Reading changes at a nanobody interface

The binder covers a mostly helical surface of an HTH arsR-type domain-containing protein from Ktedonospora formicarum, where an exposed tryptophan and other nonpolar side chains lie among charged ones. All structures and binding effects here are computed, not measured.

Target: MDRAARQLKALADPVRLHLLQILAQVHGTLCVSEVVKRCTLTQPTISWHLRILREVGLVGVTKQGRYAYYHVKAETLAQVRHQLLLLEQETQRVLENPS

Starting nanobody: QVQLQESGGGVVGPGGSLRLACAFSGRTSGLYAMAWFRQTPGEERDFVAAIDLSDDDTSYGDFVEGRFTITRDNAKNTVNLQMNFLKPEDTADYYCAAFERLPGLEDKVYWGQGTQVTVSS

A model of the two together, with the target as the first chain:
């Protein structure tokens, strides 16, 4: 419950969704300076929002030298989707069995 | 415009403490977060700490390792950074930043003038 809520809060931001889309469309990983080239956001903004996404496990980080490289963690997205699916399924069960 | 004024920098020995303050004023109605960054000459600004203005949720750079605490004082319109167990590697100019959301998935970052922290043995 708490983990899913923190993950949903992290997703509830148009900048963070945009960053996830940028990362998801690349084969491999990107560092912050490469992400800057793909959007209109500033480096401090990107760094801060990527940190938020990392803290809830929506992105992973690999360090090479002094650079941190980010990628979307698809398994975390699937966990969030599954929680929403369970809620949808419970709602459908109640609708199919009116009192 | 948002105006930011840092204070509290200085010289301290290793293991010492400093408390930085950032007073913010002017047009604040679009701000969603405040942060501290630091910079050494010739390098890009490194993320130190941030606080979300809606719920006071906080985030820290990896190098902080539990030594710094960001807090907000709404009555004084300040954001503070308590820095403990300072190391020579923490020597830098420390900058307060304010983040404003703009249309079109753009953010604007407002910067203070910076305050120098020097940790020397």
């Amino acid at each position: 419950m708490d983990r899913a809520a923190r993950q949903l809060k992290a997703l509830a931001d148009p900048v963070r969704l945009h960053l996830l889309q940028i990362l998801a469309q690349v084969h491999g990983t990107l560092c912050v300076s490469e992400v800057v080239k793909r959007c209109t956001l500033t480096q401090p903004t990107i760094s801060w929002h990527l940190r938020i996404l990392r803290e809830v496990g929506l992105v992973g980080v690999t360090k090479q030298g002094r650079y941190a490289y980010y990628h979307v963690k698809a398994e975390t997205l699937a966990q969030v989707r599954h929680q929403l699916l369970l809620l949808e399924q419970e709602t459908q069960r109640v609708l199919e069995n009116p009192s | 415009q948002v105006q930011l004024q840092e204070s509290g920098g200085g010289v301290v020995g290793p293991g010492g403490s400093l408390r930085l303050a950032c007073a913010f004023s002017g047009r604040t109605s679009g701000l969603y977060a405040m942060a501290w960054f630091r910079q050494t000459p010739g390098e890009e600004r490194d993320f130190v700490a941030a606080i979300d203005l809606s719920d006071d949720d906080t985030s820290y750079g990896d190098f902080v390792e539990g030594r710094f605490t960001i807090t907000r004082d709404n009555a004084k319109n300040t954001v503070n950074l308590q820095m403990n167990f300072l190391k020579p590697e923490d020597t830098a100019d420390y900058y307060c930043a304010a983040f404003e959301r703009l249309p079109g998935l753009e953010d604007k970052v407002y910067w203070g003038q910076g305050t120098q922290v020097t940790v020397s043995s």

Numbering runs sequentially along each chain, without an antibody scheme. Changes are always in the binder. Each mutant is built from and compared with the reference, the best design so far.

Problem. Is R101L/K108Y predicted to bind better or worse than the starting reference?

Solution. About the same, so the reference stays. In CDR3, R101 forms a salt bridge with target D13, which leucine cannot do, while K108 has no stable contact. The mutant cannot be placed reliably, so the tie says little about either change.

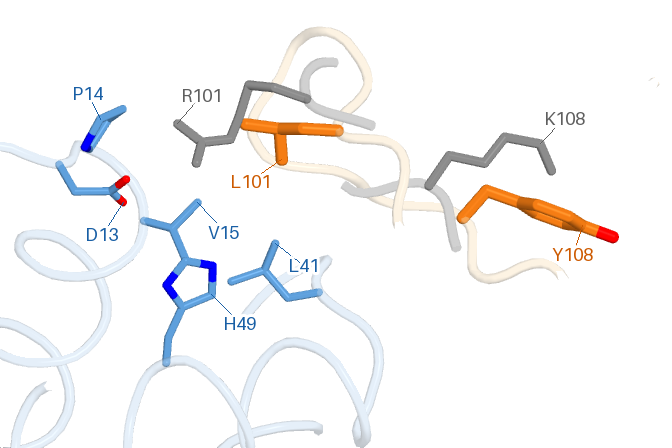
R101L/K108Y near target D13, V15 and H49, with old side chains gray, new ones orange and target residues blue. Throughout, dashed lines are the polar contacts of just the one model drawn; some don't hold up in repeat predictions, and the text doesn't count them.

Problem. Which describes Y32R/E106I in the predictions: a stronger binder or a weaker one?

Solution. A stronger one, and it becomes the reference. CDR1 position 32 trades a hydrogen bond to target H49 for a salt bridge with D13, despite nearing the target's positive R16. CDR3 position 106 only grazes target T40 and L41, before and after. The salt bridge is a plausible cause, though neither change is tested alone.

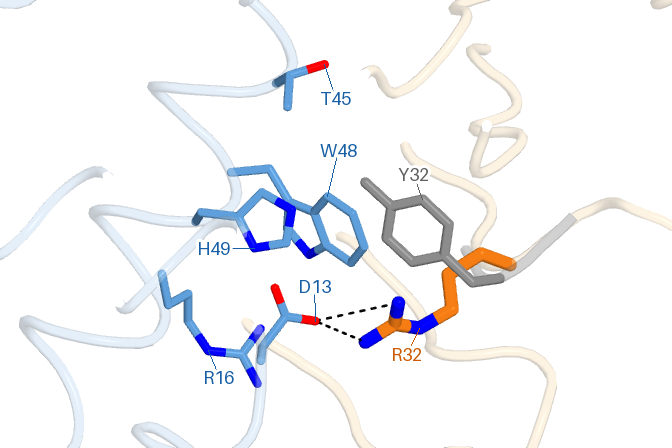
Y32R beside target D13, R16 and H49.

Problem. Does A33N/A50V improve predicted binding?

Solution. No, it binds worse. The alanines, in CDR1 and CDR2, lie against target W48, as do their replacements, but the backbone of binder Y60 loses a hydrogen bond to target E55. The extra bulk may shift the binder.

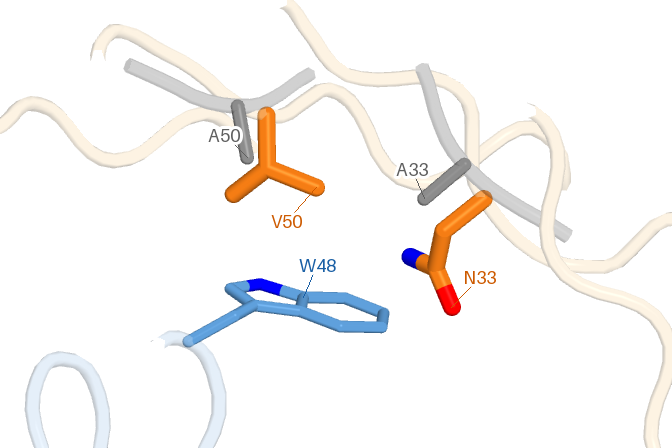
A33N/A50V around target W48.

Problem. Should F99Y be considered a predicted downgrade?

Solution. Yes, a large one. F99 in CDR3 rests against target P44, T45 and W48, whereas the mutant has no dependable placement. Tyrosine adds only a hydroxyl, which suggests that this spot lacks room or a partner for it.

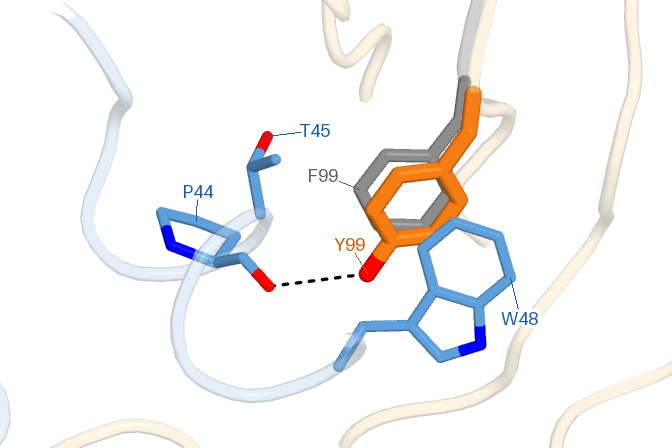
F99Y near target P44, T45 and W48.

Problem. Does A50G cost anything in modelled binding?

Solution. Yes, binding drops. Without its methyl group, position 50 hardly reaches target W48, and a new contact between binder V109 and target P44 does not compensate. Alanine seems to fill a small space beside the ring.

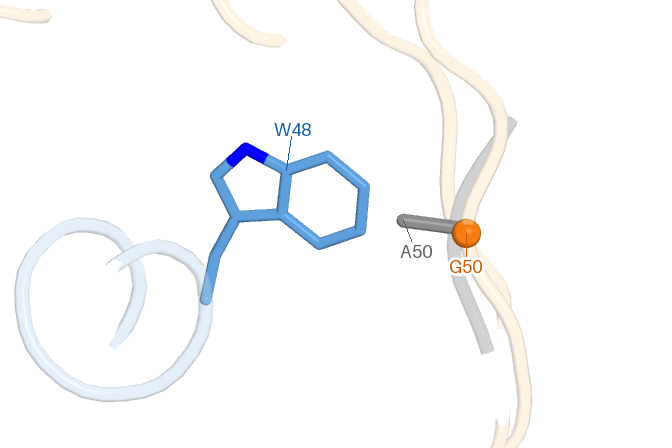
A50G beside target W48.

Problem. Is R101I predicted to harm or help the complex?

Solution. It helps, and is carried forward. Position 101 gives up its salt bridge with target D13 for nonpolar contact with V15. Binder R32 now meets target W48, binder D107 meets target L41, and the backbone of binder L105 hydrogen-bonds to target T40, although binder S59 loses its bond to target E55. With R32 already pairing with D13, a second arginine may be dispensable. The earlier leucine mutant lacked R32 and carried K108Y, so it is not a clean comparison.

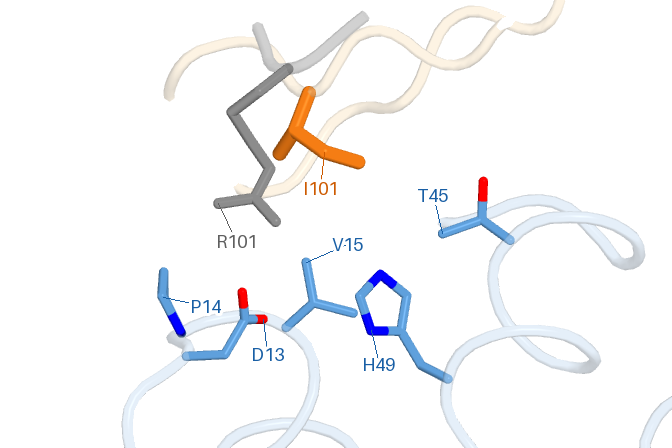
R101I near target D13, V15 and H49.

Problem. Is M34V/F99L/K108I expected to bind better or worse?

Solution. Better, and it becomes the reference. L99 keeps the contact with target W48 but lets go of P44 and T45, while binder D52 comes to rest against W48. Positions 34 and 108 make no lasting target contact in either form. The fit around the tryptophan may improve, but no single change can be credited.

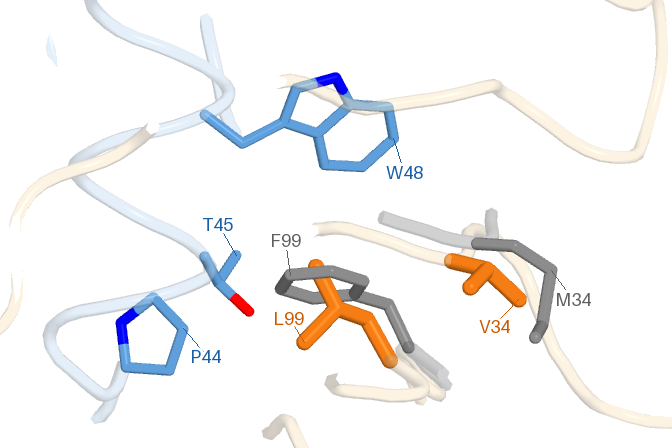
F99L and M34V, with target P44, T45 and W48.

Problem. Is D52S a stronger or weaker binder in the model?

Solution. Much weaker. In CDR2, serine scarcely reaches target W48, which aspartate lies against. Binder R32 also loses its W48 contact and moves away from target R16. D52 may therefore both cover the ring and help position R32 through its negative charge.

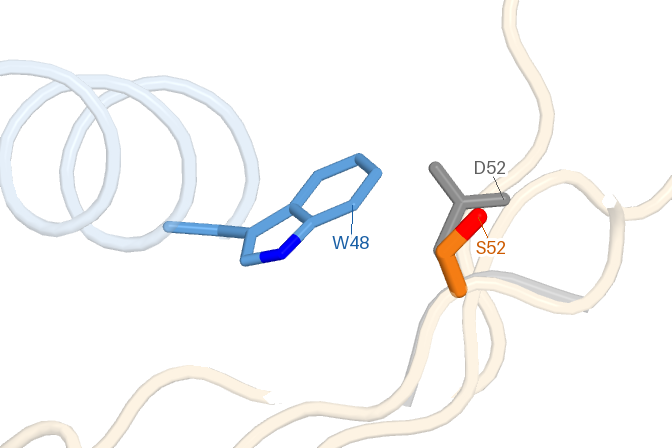
D52S beside target W48.

Problem. Does R32Y/D107N/V109I raise predicted binding?

Solution. No, it falls sharply, and the binder's placement is uncertain. Tyrosine cannot keep the salt bridge from R32 to target D13. In CDR3, asparagine removes the charge of D107, which hydrogen-bonds to target T42 and T45, and isoleucine adds bulk where V109 meets target P44. Any of these could contribute.

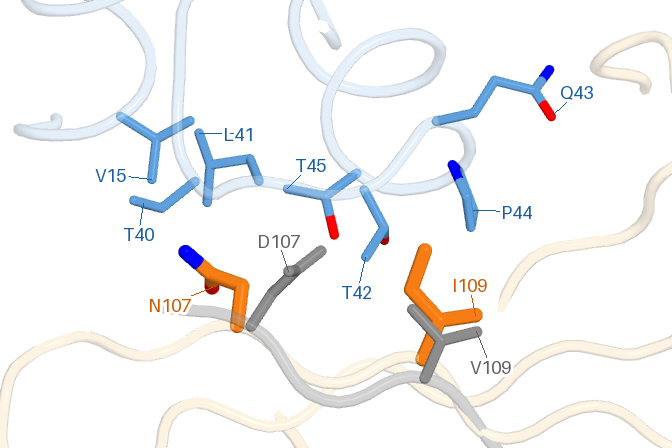
D107N and V109I overlaid on the reference pose, near target T42, P44 and T45.

Problem. Is D52E/D57G/L99N a downgrade in the predictions?

Solution. Yes, a severe one, with no trustworthy arrangement of the complex. D52 lengthens and L99 turns polar, both beside target W48, while glycine removes the CDR2 salt bridge from D57 to target K9. Poorer ring coverage and lost charge pairing are both plausible causes.

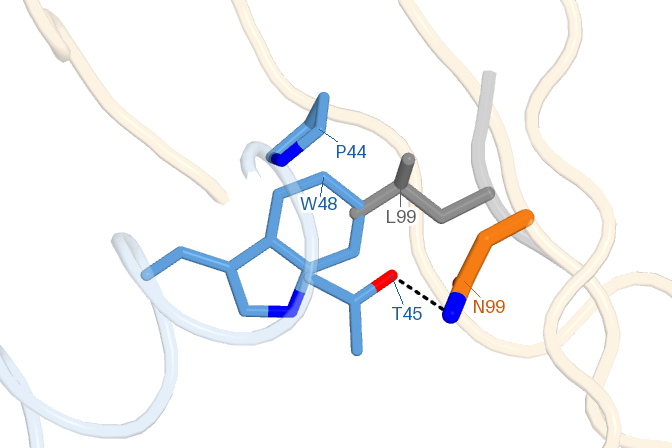
L99N near target P44, T45 and W48.

Problem. Does A50V/S59D cost any predicted binding?

Solution. Yes, a great deal, and the pose is unresolved. Valine may crowd target W48. S59 in CDR2 only brushes target W48, R51, I52 and E55, and an aspartate there could be repelled by E55. Both mutants containing V50 fare poorly, but neither isolates it.

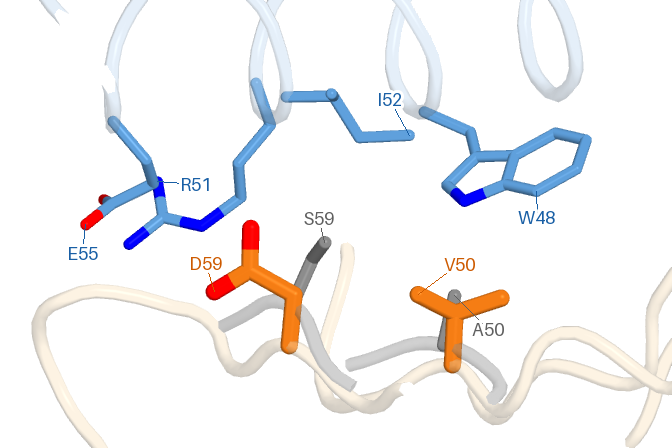
S59D/A50V near target W48, R51, I52 and E55.

Problem. Is D55T/D107S/V109R harmful or helpful to the modelled complex?

Solution. Very harmful, and no convincing pose emerges. Threonine cannot keep the CDR2 salt bridge from D55 to target K9. Serine may be too short for the bonds D107 makes to target T42 and T45, and arginine brings a long, charged chain to target P44. Their effects cannot be separated.

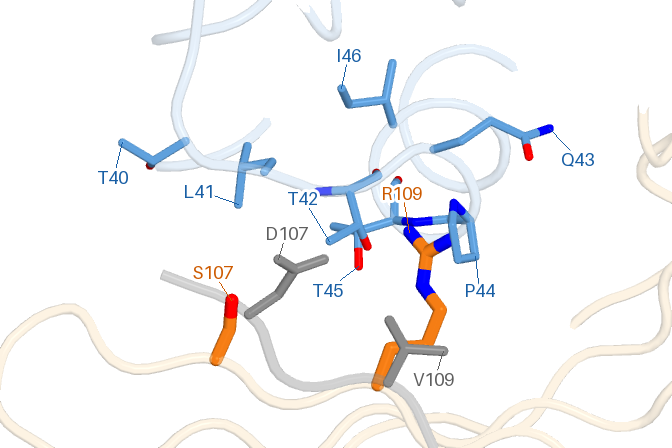
D107S and V109R overlaid on the reference pose, near target T42, P44 and T45.

Problem. Is S59T/L99I/V109G predicted to bind better or worse?

Solution. Far worse. T59 gains contact with target R51, and I99 reaches P44 and T45 as well as W48, while G109 leaves P44 and only skims T42. Losing the valine may matter, but the contacts do not readily explain so large a drop.

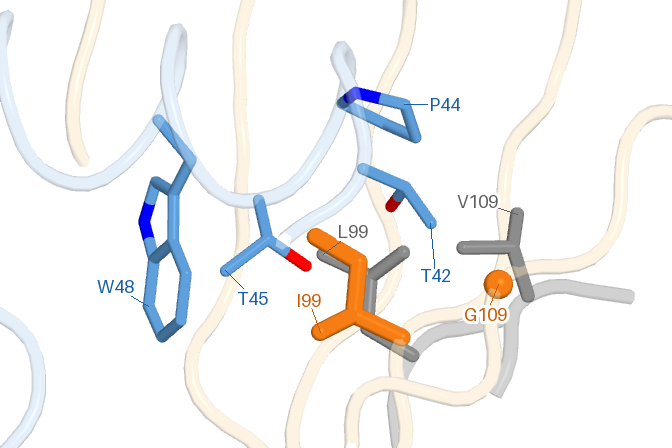
L99I and V109G near target T42, P44, T45 and W48.

Problem. Is D52W/D57Q/L105E expected to be a stronger binder or a weaker one?

Solution. A far weaker one, with no settled position on the target. Position 52 gains a bulky ring beside target W48, and position 57 loses the charge that pairs with target K9. In CDR3, glutamate replaces a leucine nestled against target P14, V15 and H18, where burying a charge is probably costly. Blame cannot be assigned to one change.

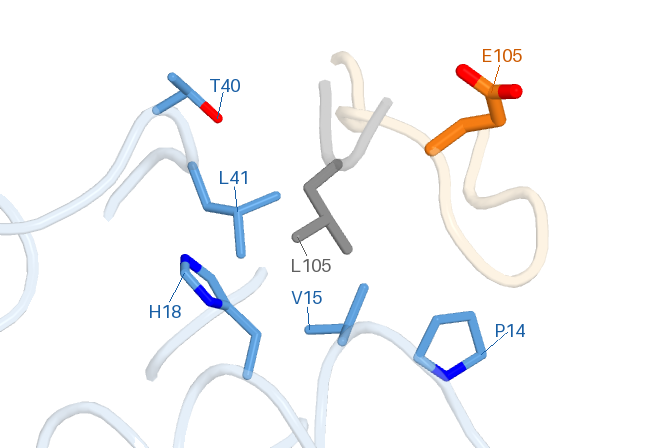
L105E overlaid on the reference pose, near target P14, V15 and H18.

Problem. Does D57G/V109F make predicted binding go up?

Solution. No, it goes far down, and the model cannot place the binder with confidence. Glycine forfeits the salt bridge to target K9, and phenylalanine may be too large for valine's place against target P44. Every mutant altering D57 does badly, though always alongside other changes.

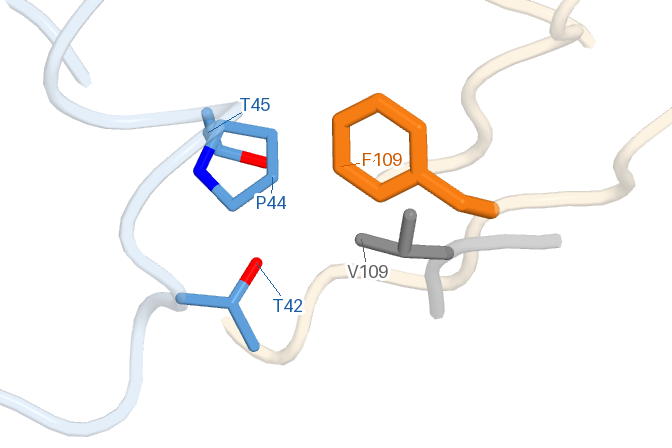
V109F near target T42, P44 and T45.

Problem. Should R32Y/L99P/I101V count as a predicted downgrade?

Solution. Yes, a major one, with an unreliable pose. The salt bridge to target D13 is removed, proline constrains the CDR3 backbone where L99 meets target W48, and valine shortens the side chain touching target V15. Each could loosen the fit.

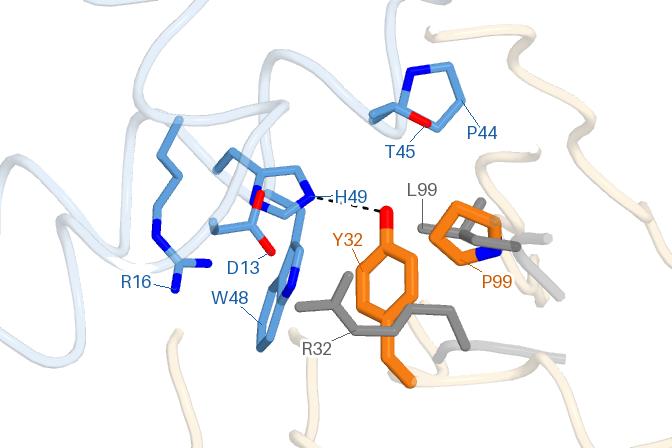
R32Y and L99P near target D13, R16, P44 and W48.

Problem. Does A33K/L105I/D107G cost anything in computed binding?

Solution. Yes, heavily, and the docking is uncertain. Lysine needs far more room than alanine beside target W48, and isoleucine reshapes the side chain facing target P14, V15 and H18. Glycine removes the carboxylate that bonds to target T42 and T45. The loss could come from any or all of them.

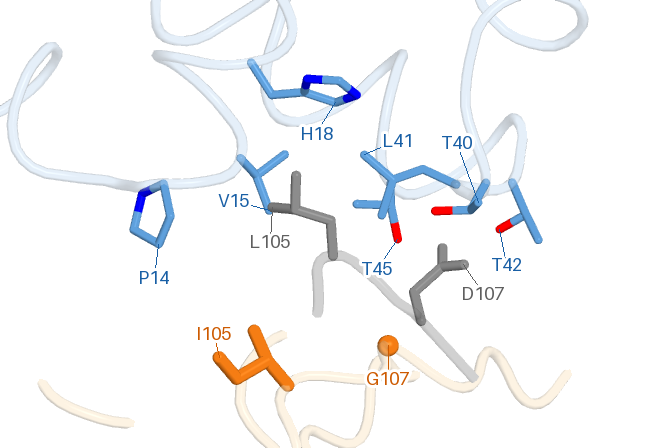
D107G and L105I overlaid on the reference pose, near target V15, H18, T42 and T45.

Problem. Is I101H predicted to be harmful or helpful?

Solution. Neither; it is roughly neutral, and the reference stays. Histidine leaves target V15, instead touching T45 and hydrogen-bonding to H49. One set of contacts appears to substitute for the other.

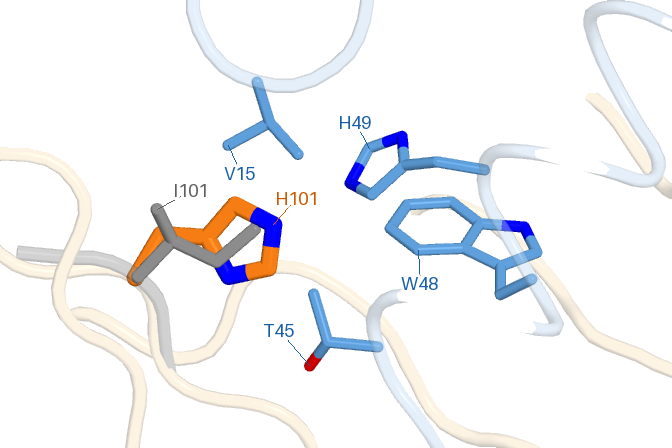
I101H near target V15, T45 and H49.

The best design overall carries Y32R/M34V/F99L/R101I/E106I/K108I. It is predicted to bind far better than the start, with a confidently modelled interface.

Final nanobody: QVQLQESGGGVVGPGGSLRLACAFSGRTSGLRAVAWFRQTPGEERDFVAAIDLSDDDTSYGDFVEGRFTITRDNAKNTVNLQMNFLKPEDTADYYCAALEILPGLIDIVYWGQGTQVTVSS

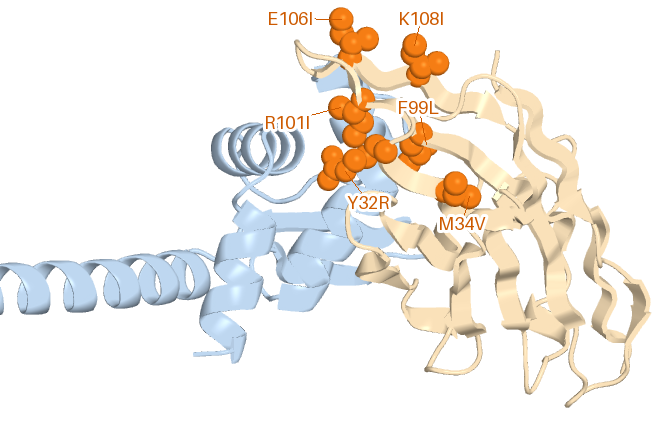
The final complex, with the target pale blue, the binder pale orange and side chains that differ from the start as orange spheres.

The predictions favor a close fit around target W48, supplied by binder R32, A33, F47, A50, D52 and L99. Single changes support alanine over glycine at 50, aspartate over serine at 52, and avoiding tyrosine at 99. Nonpolar side chains suit the neighboring patches: binder F37, V109 and W111 on target P44, L105 on target P14, V15 and H18, and I101 on target V15. Position 101 does better with isoleucine than arginine and also accepts histidine.

Around this core, the favored design pairs binder R32 with target D13, binder D55 and D57 with target K9, and binder D62 with target R51 and R54, while binder D107 hydrogen-bonds to target T42 and T45. The predictions discourage removing these charges, crowding W48, or putting charged or bulky groups at binder positions 105 and 109. That evidence comes from combined changes, and D62 is untested, so it is less certain for any one position.